The target is a TIGR02453 family protein from an unclassified Mesorhizobium, or possibly one domain of it: MEQGVFFVYIGLDRCFAGVAWWQPGPELLRAMRKAIATKPAEFRGLTGTLKKAGLELDTEGCMKRAPRGFEQVTETDLAQAVRNRHFAVRHTIDPAGIHTSALVDELVDFTLRAKPLLDWGRAIQGKVSAS

The starting design is a 64-residue minibinder: QDYAIIIFVPPEPSGDEEEIVRQFELVQALIDRYEAKGFRVIVAFVKNPDFSFEDIAREAREAQ

Backbone model:
Amino acid sequence: MEQGVFFVYIGLDRCFAGVAWWQPGPELLRAMRKAIATKPAEFRGLTGTLKKAGLELDTEGCMKRAPRGFEQVTETDLAQAVRNRHFAVRHTIDPAGIHTSALVDELVDFTLRAKPLLDWGRAIQGKVSAS
Amino acid sequence: QDYAIIIFVPPEPSGDEEEIVRQFELVQALIDRYEAKGFRVIVAFVKNPDFSFEDIAREAREAQ
């Protein structure tokens, strides 16, 4: 996917949401990994902001080894980040809250707290599209 | 252009009518809030409670 996304699944007994750059195409994914490797302070600024807001990047489905061309990235947080195949934060809604008036505000608040992730990926995506 | 993908499992038609209306009103409120924030909103109504992340990713990809 070449765009940022908010998603929510509103089921009968479970509800989960995310804000993500989900499975970006090879060119965008490589650009994101390059940004992590060459501009680590900016990436750590992003993850620091997310963490203060109670959010952490998802590591599910990451590569078991460094991607080709990123083997030199050895600091623990950056090495994990370049192995990621998507850049996502998730939020699970308590089942008691799924079909209540508070759901909308809770999801919008989650999205606002996750907005820096959308902005980070869009800046990178804009450079890829411009070339 | 950010996308908002809302996957909604509708309640059973035999359920409480006021609760059914409330649930659809929550979906409409989500649509309104995310459109006001500049998201392109896509809503999918599904009957399968086992909807997966890969199904969500497919809906978002088709929207792009």

The site combines an exposed sheet edge with a neighbouring helix. The binder's first strand pairs with the target's strand from Phe6 to Ile10. On one side, the binder's first helix lies against target Val104, Leu107, Val108 and Thr111. On the other, its second helix covers target Phe7, Phe16 and Trp22.

The structures are computed, and every effect comes from comparing modelled interfaces, with nothing measured. Each design swaps binder residues in the incumbent, the best design so far, and is judged against it.

We begin with Pro49Asp, which is predicted to be helpful. This loop position keeps its backbone hydrogen bond to target Arg14 and adds one to target Tyr9, perhaps because aspartate has the backbone NH that proline lacks. The pose also shifts. Binder Tyr3 leaves target Gln3 and Gly4 to pack against target Phe6, Lys115 and Leu118. The strand moves by one residue, so binder Ile6 and Phe8 take over the pairing from Ile5 and Ile7. This design becomes the incumbent.

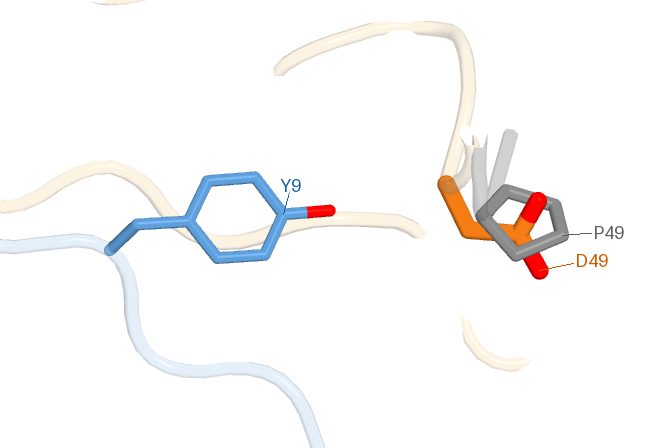
Pro49Asp beside target Tyr9, with the old side chain gray, the new one orange and target residues blue. Throughout, dashed lines are the polar contacts of just the one model drawn; the text counts only contacts that most of the models share.

Gln23Ile is predicted to be very harmful. From the first helix, glutamine hydrogen-bonds to the backbone of target Ile10 and touches target Leu12. Isoleucine has no polar group to offer and makes no lasting contact. The pose shifts, and the binder's strand slips toward its starting register.

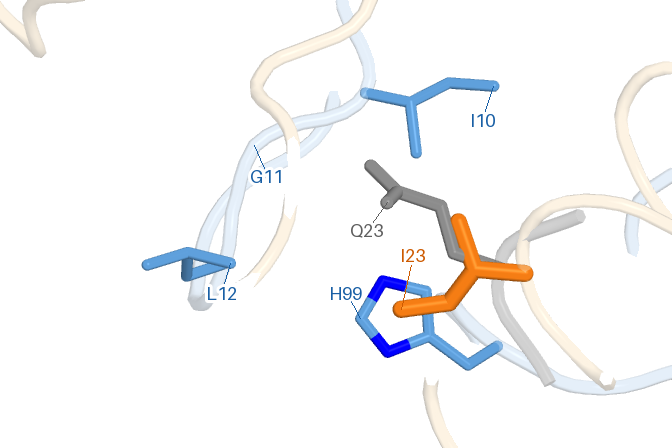
Gln23Ile with target Ile10, Gly11, Leu12 and His99.

With Phe51Asn, the prediction is again very harmful. The loop loses its backbone hydrogen bond to target Arg14, and binder Tyr3 retreats to target Gln3. Since the lost bond belongs to the backbone, the contacts do not say why the side chain matters.

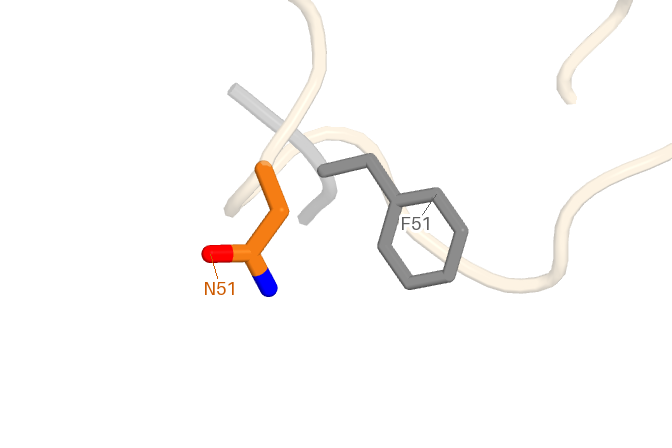
Phe51Asn with the old binder laid onto the new pose, and no target residue close enough to draw.

Next comes Tyr3Arg, predicted to be very harmful. Near the binder's N-terminus, tyrosine packs against target Phe6, Lys115, Leu118 and Arg122 and hydrogen-bonds to target Asp119. Arginine instead bonds to target Gln3 and the Phe6 backbone, and the strand slips back. A positive charge may be unwelcome between the target's lysine and arginine.

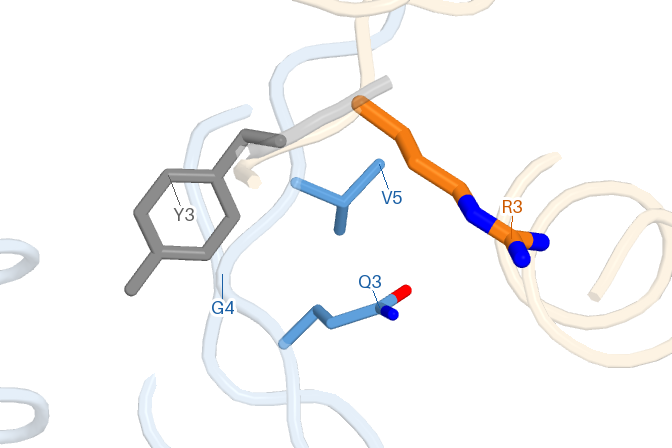
Tyr3Arg with target Gln3, Gly4 and Val5, the old binder laid onto the new pose.

In the strand itself, Phe8Trp is predicted to be strongly harmful. Phenylalanine lies on target Phe7 and Tyr9 while its backbone pairs with target Val8 and Ile10. Tryptophan only packs against target Ile10, in a shifted pose. The larger ring probably fits this register poorly.

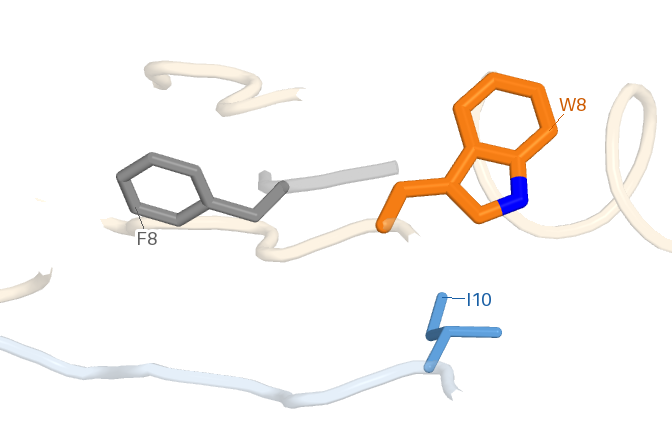
Tyr3's strand neighbour Phe8, swapped to Trp, with target Ile10 and the old binder laid onto the new pose.

Tyr3His is predicted to be harmful. Like arginine, histidine bonds to target Gln3 and the Phe6 backbone, abandoning the target's helix. A shorter polar ring apparently cannot match tyrosine's packing and its reach to target Asp119.

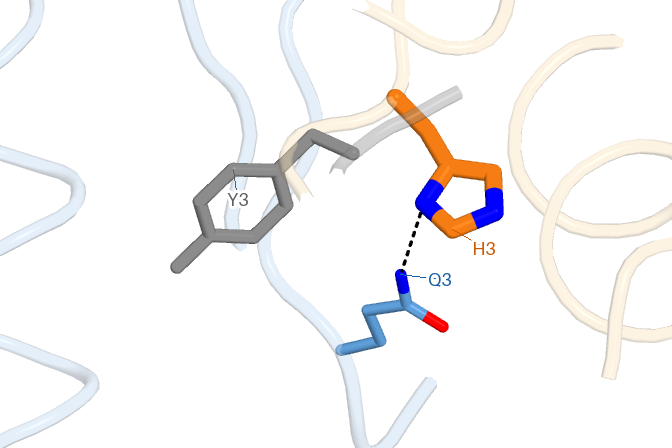
Tyr3His with target Gln3, the old binder laid onto the new pose.

For Pro10Leu, the prediction is very harmful. Proline ends the strand against target Tyr9, Ile10 and Gly11. With leucine, no reliable pose emerges, so there are no new contacts to interpret. Its longer side chain may be hard to accommodate.

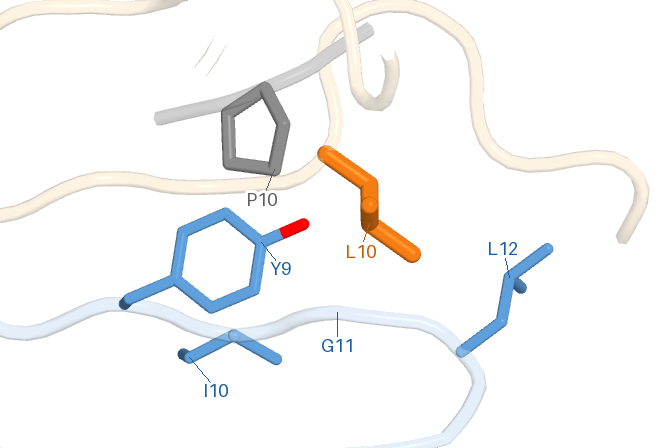
Pro10Leu with target Tyr9, Ile10, Gly11 and Leu12.

Tyr3Phe removes only a hydroxyl and is predicted to be harmful. The ring leaves the target's helix for target Gln3, and the strand slips back. This suggests that the hydroxyl's bonds to target Asp119 help hold both the ring and the register in place.

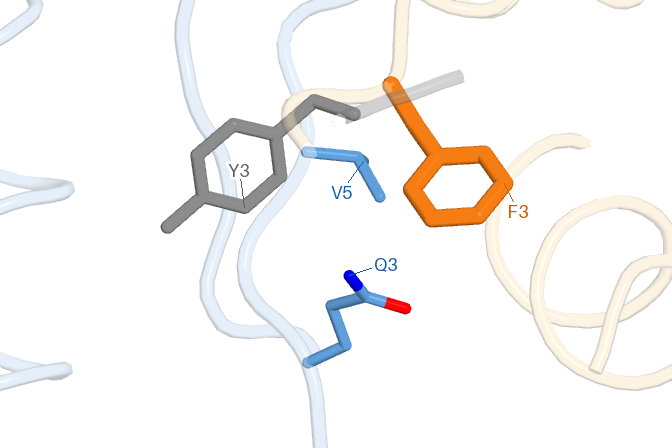
Tyr3Phe with target Gln3 and Val5, the old binder laid onto the new pose.

Taken together, Tyr3Arg/Asp50Lys/Phe51Glu is predicted to be harmful. Binder Arg3 only grazes target Gln3 and Phe6, and the register reverts. In the loop, Glu51 keeps the backbone bond to target Arg14. Lys50 turns a glancing contact into backbone bonds to target Tyr9 and Arg14, and packs on that tyrosine. The penalty is smaller than for Tyr3Arg alone, so the loop pair may partly compensate.

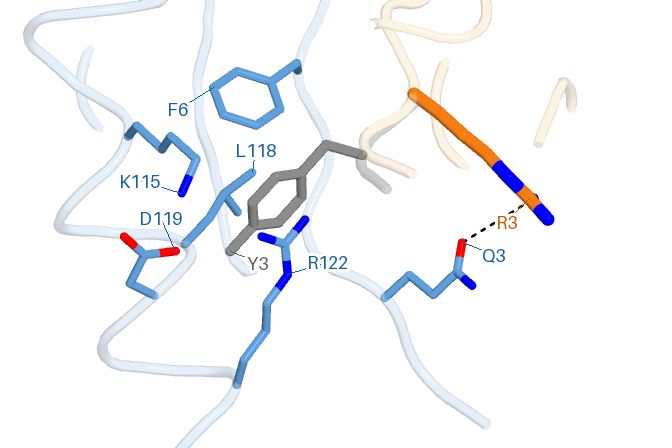
Tyr3Arg with target Gln3, Phe6, Lys115, Leu118, Asp119 and Arg122.

Phe39Leu/Phe53Met/Ile56Met is also predicted to be harmful. Leucine in the loop at 39 keeps target Phe6 but loses Thr111 and Leu112. In the second helix, residue 53 leaves target Phe7, Phe16 and Gly18 for Trp22, Asp58 and Glu60, while residue 56 trades target Tyr9 for Trp22. Flexible methionines may fit this aromatic face less snugly, though no single swap can be blamed.

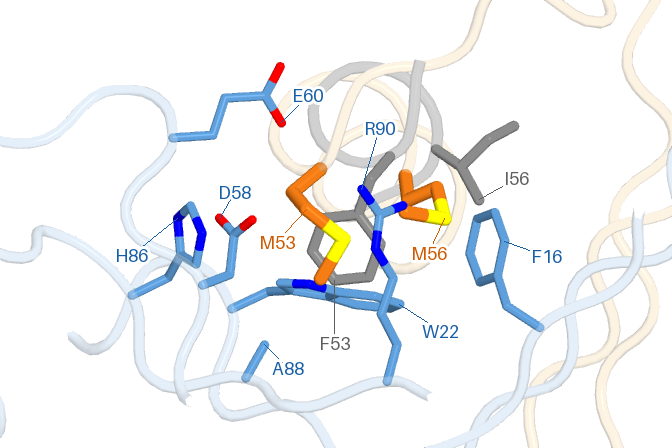
Phe53Met and Ile56Met with target Phe16, Trp22, Asp58, Glu60 and Arg90, the old binder laid onto the new pose.

The prediction for Tyr3Thr/Phe8Val/Lys37Phe is harmful too. Binder Phe37, in the first helix, adds target Val108 and Thr111 to the lysine's contact with Leu112. But Thr3 falls back to target Gln3, Gly4 and Phe6, and Val8 of the binder merely brushes target Ile10. The extra packing seemingly cannot make up for losing both rings and the register.

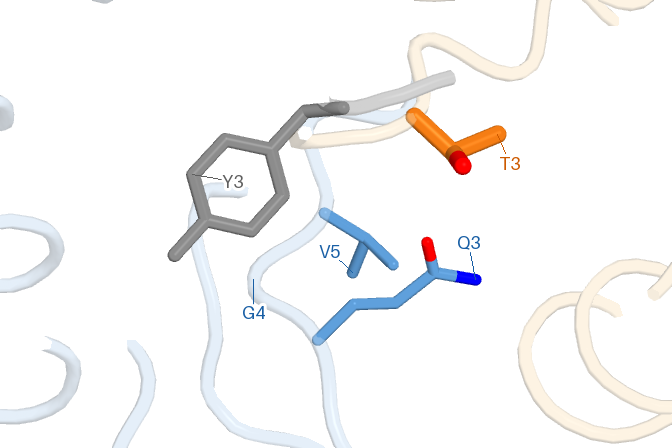
Tyr3Thr with target Gln3, Gly4 and Val5, the old binder laid onto the new pose.

Glu19Ile/Arg33Thr/Phe53Val is predicted to be harmful. In the first helix, residue 19 loses target Leu12, and residue 33 gives up its salt bridge to target Asp105 while adding packing on Val108. Valine at 53 touches only target Trp22, where phenylalanine spans Phe7, Phe16, Gly18 and Arg90. That lost coverage is a plausible cause, but it is not isolated.

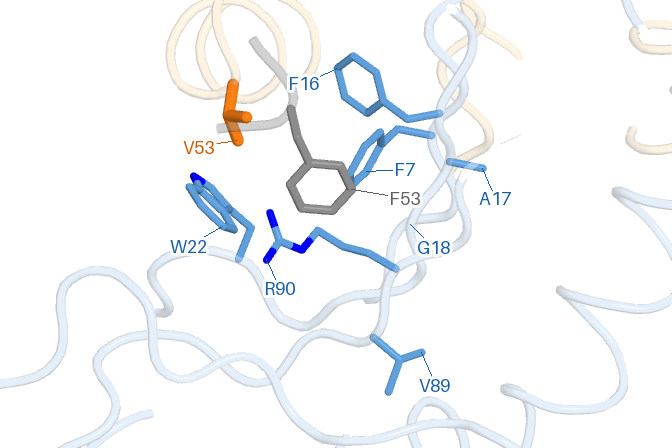
Phe53Val with target Phe7, Phe16, Gly18, Trp22 and Arg90.

Now Pro10Val/Phe51Pro/Arg61Gln, which is predicted to be helpful. Valine supplies a backbone NH, pairs with target Ile10 and reaches target Leu12. Unlike leucine, it is compact and β-branched, which may suit this strand end. Binder Pro51 keeps the bond to target Arg14 and adds packing on target Tyr9 and Phe16. Binder Gln61 retains the arginine's bond to the target Trp22 backbone but loses its other contacts.

Nearby, binder Asn48 gains a backbone bond to target Tyr9 and binder Asp50 a salt bridge to target Arg14, while binder Gln23 loses its bond to target Ile10. The swaps share the credit, and all three join Pro49Asp in the new incumbent.

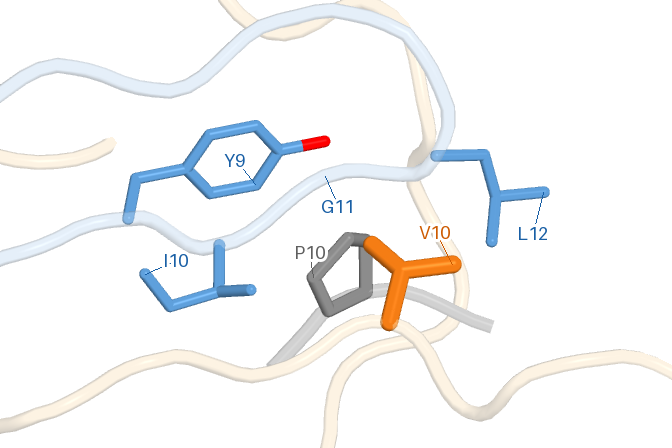
Pro10Val with target Tyr9, Ile10, Gly11 and Leu12.

Arg33Gln is predicted to be harmless, leaving things about level. The salt bridge to target Asp105 disappears, and packing moves from target Val108 to Val104. The charge pair therefore seems dispensable. The incumbent stays, with its arginine.

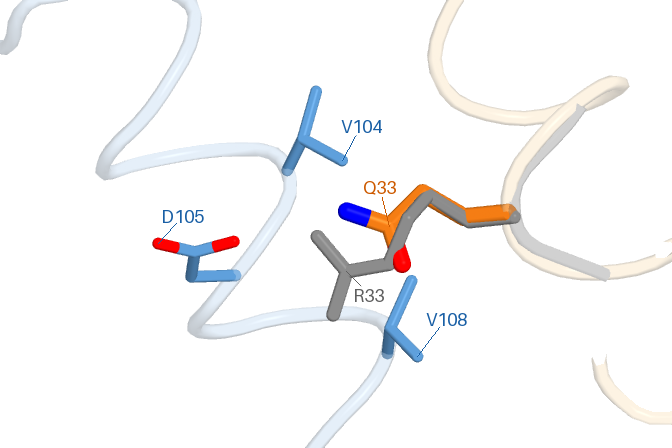
Arg33Gln with target Val104, Asp105 and Val108.

For Asn48Phe, the predicted effect is very harmful. The loop trades its backbone bond to target Tyr9 for packing on target Leu12. The pose shifts, and binder Tyr3 leaves the target's helix. A bulky ring may disturb the loop's shape, with consequences along the strand.

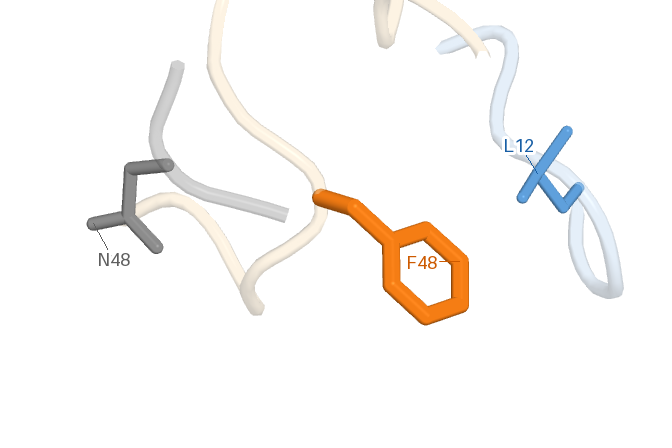
Asn48Phe with target Leu12, the old binder laid onto the new pose.

Ile5Thr is predicted to be strongly harmful. Isoleucine packs on target Phe6, which the smaller, polar threonine hardly reaches. The strand slides to yet another register, binder Tyr3 loses target Phe6 and Lys115, and binder Asp2 loses its salt bridge to target Arg122. This hydrophobic contact probably helps position the strand.

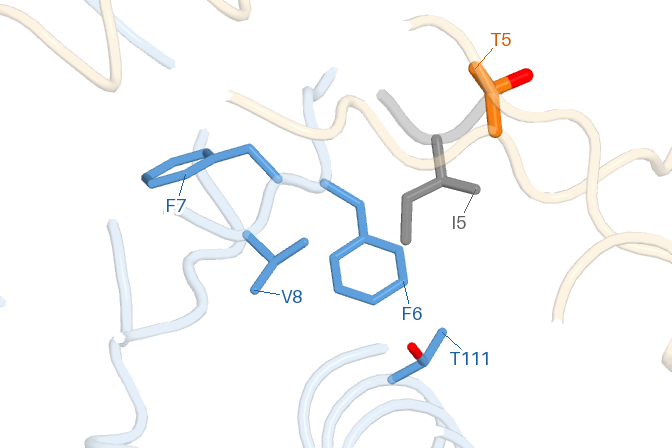
Ile5Thr with target Phe6, Phe7, Val8 and Thr111.

Phe39Arg is predicted to be very harmful. Phenylalanine sits against target Phe6 and Leu112, whereas arginine yields no trustworthy pose. A charge on this hydrophobic patch, near target Lys115, is a likely reason.

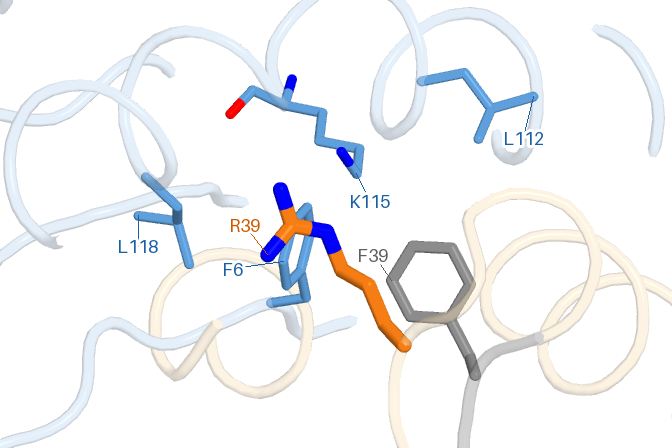
Phe39Arg with target Phe6, Leu112, Lys115 and Leu118, the variant laid onto the earlier design's pose.

The best design overall carries Pro10Val/Pro49Asp/Phe51Pro/Arg61Gln. Its modelled interface is confident, and it is predicted to be far better than the start.

Its sequence is: QDYAIIIFVVPEPSGDEEEIVRQFELVQALIDRYEAKGFRVIVAFVKNDDPSFEDIAREAQEAQ

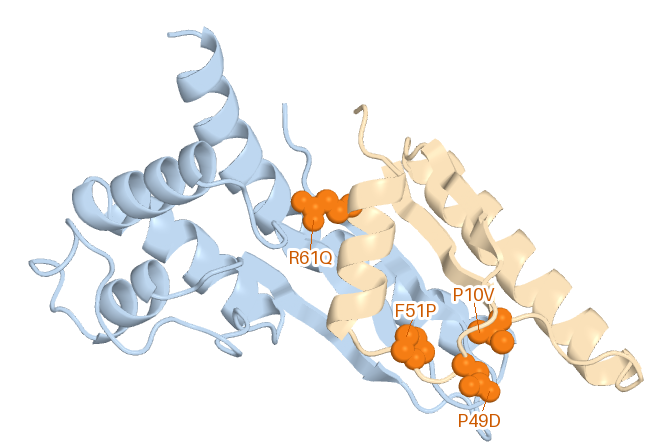
The final complex, with the target pale blue, the binder pale orange and side chains that differ from the start as orange spheres.

So what does this target want? The predictions favor a binder strand held in one register, with positions 6, 8 and 10 pairing along the target's Phe6 to Ile10 edge. They favor phenylalanine at 8 and, in the best combination, valine at 10. Tyrosine at 3 supplies both a ring and a hydroxyl for the target's helix, while hydrophobic binder Ile5 and Phe39 cover target Phe6.

Binder Leu26, Leu30 and Tyr34 line the target's helix throughout, though they go untested, and position 33 tolerates glutamine. On the other face, binder Phe53 and Ile56 cover the target's aromatics, with support only from combined swaps. The favored binder loop, Asn48, Asp49, Asp50 and Pro51, meets target Tyr9, Arg14 and Phe16.

The predictions argue against replacing binder Tyr3, putting longer or bulkier side chains at 8, 10 or 48, and introducing threonine at 5, isoleucine at 23, arginine at 39 or asparagine at 51. Above all, they favor keeping the strand in register, even when a swap offers a new local contact.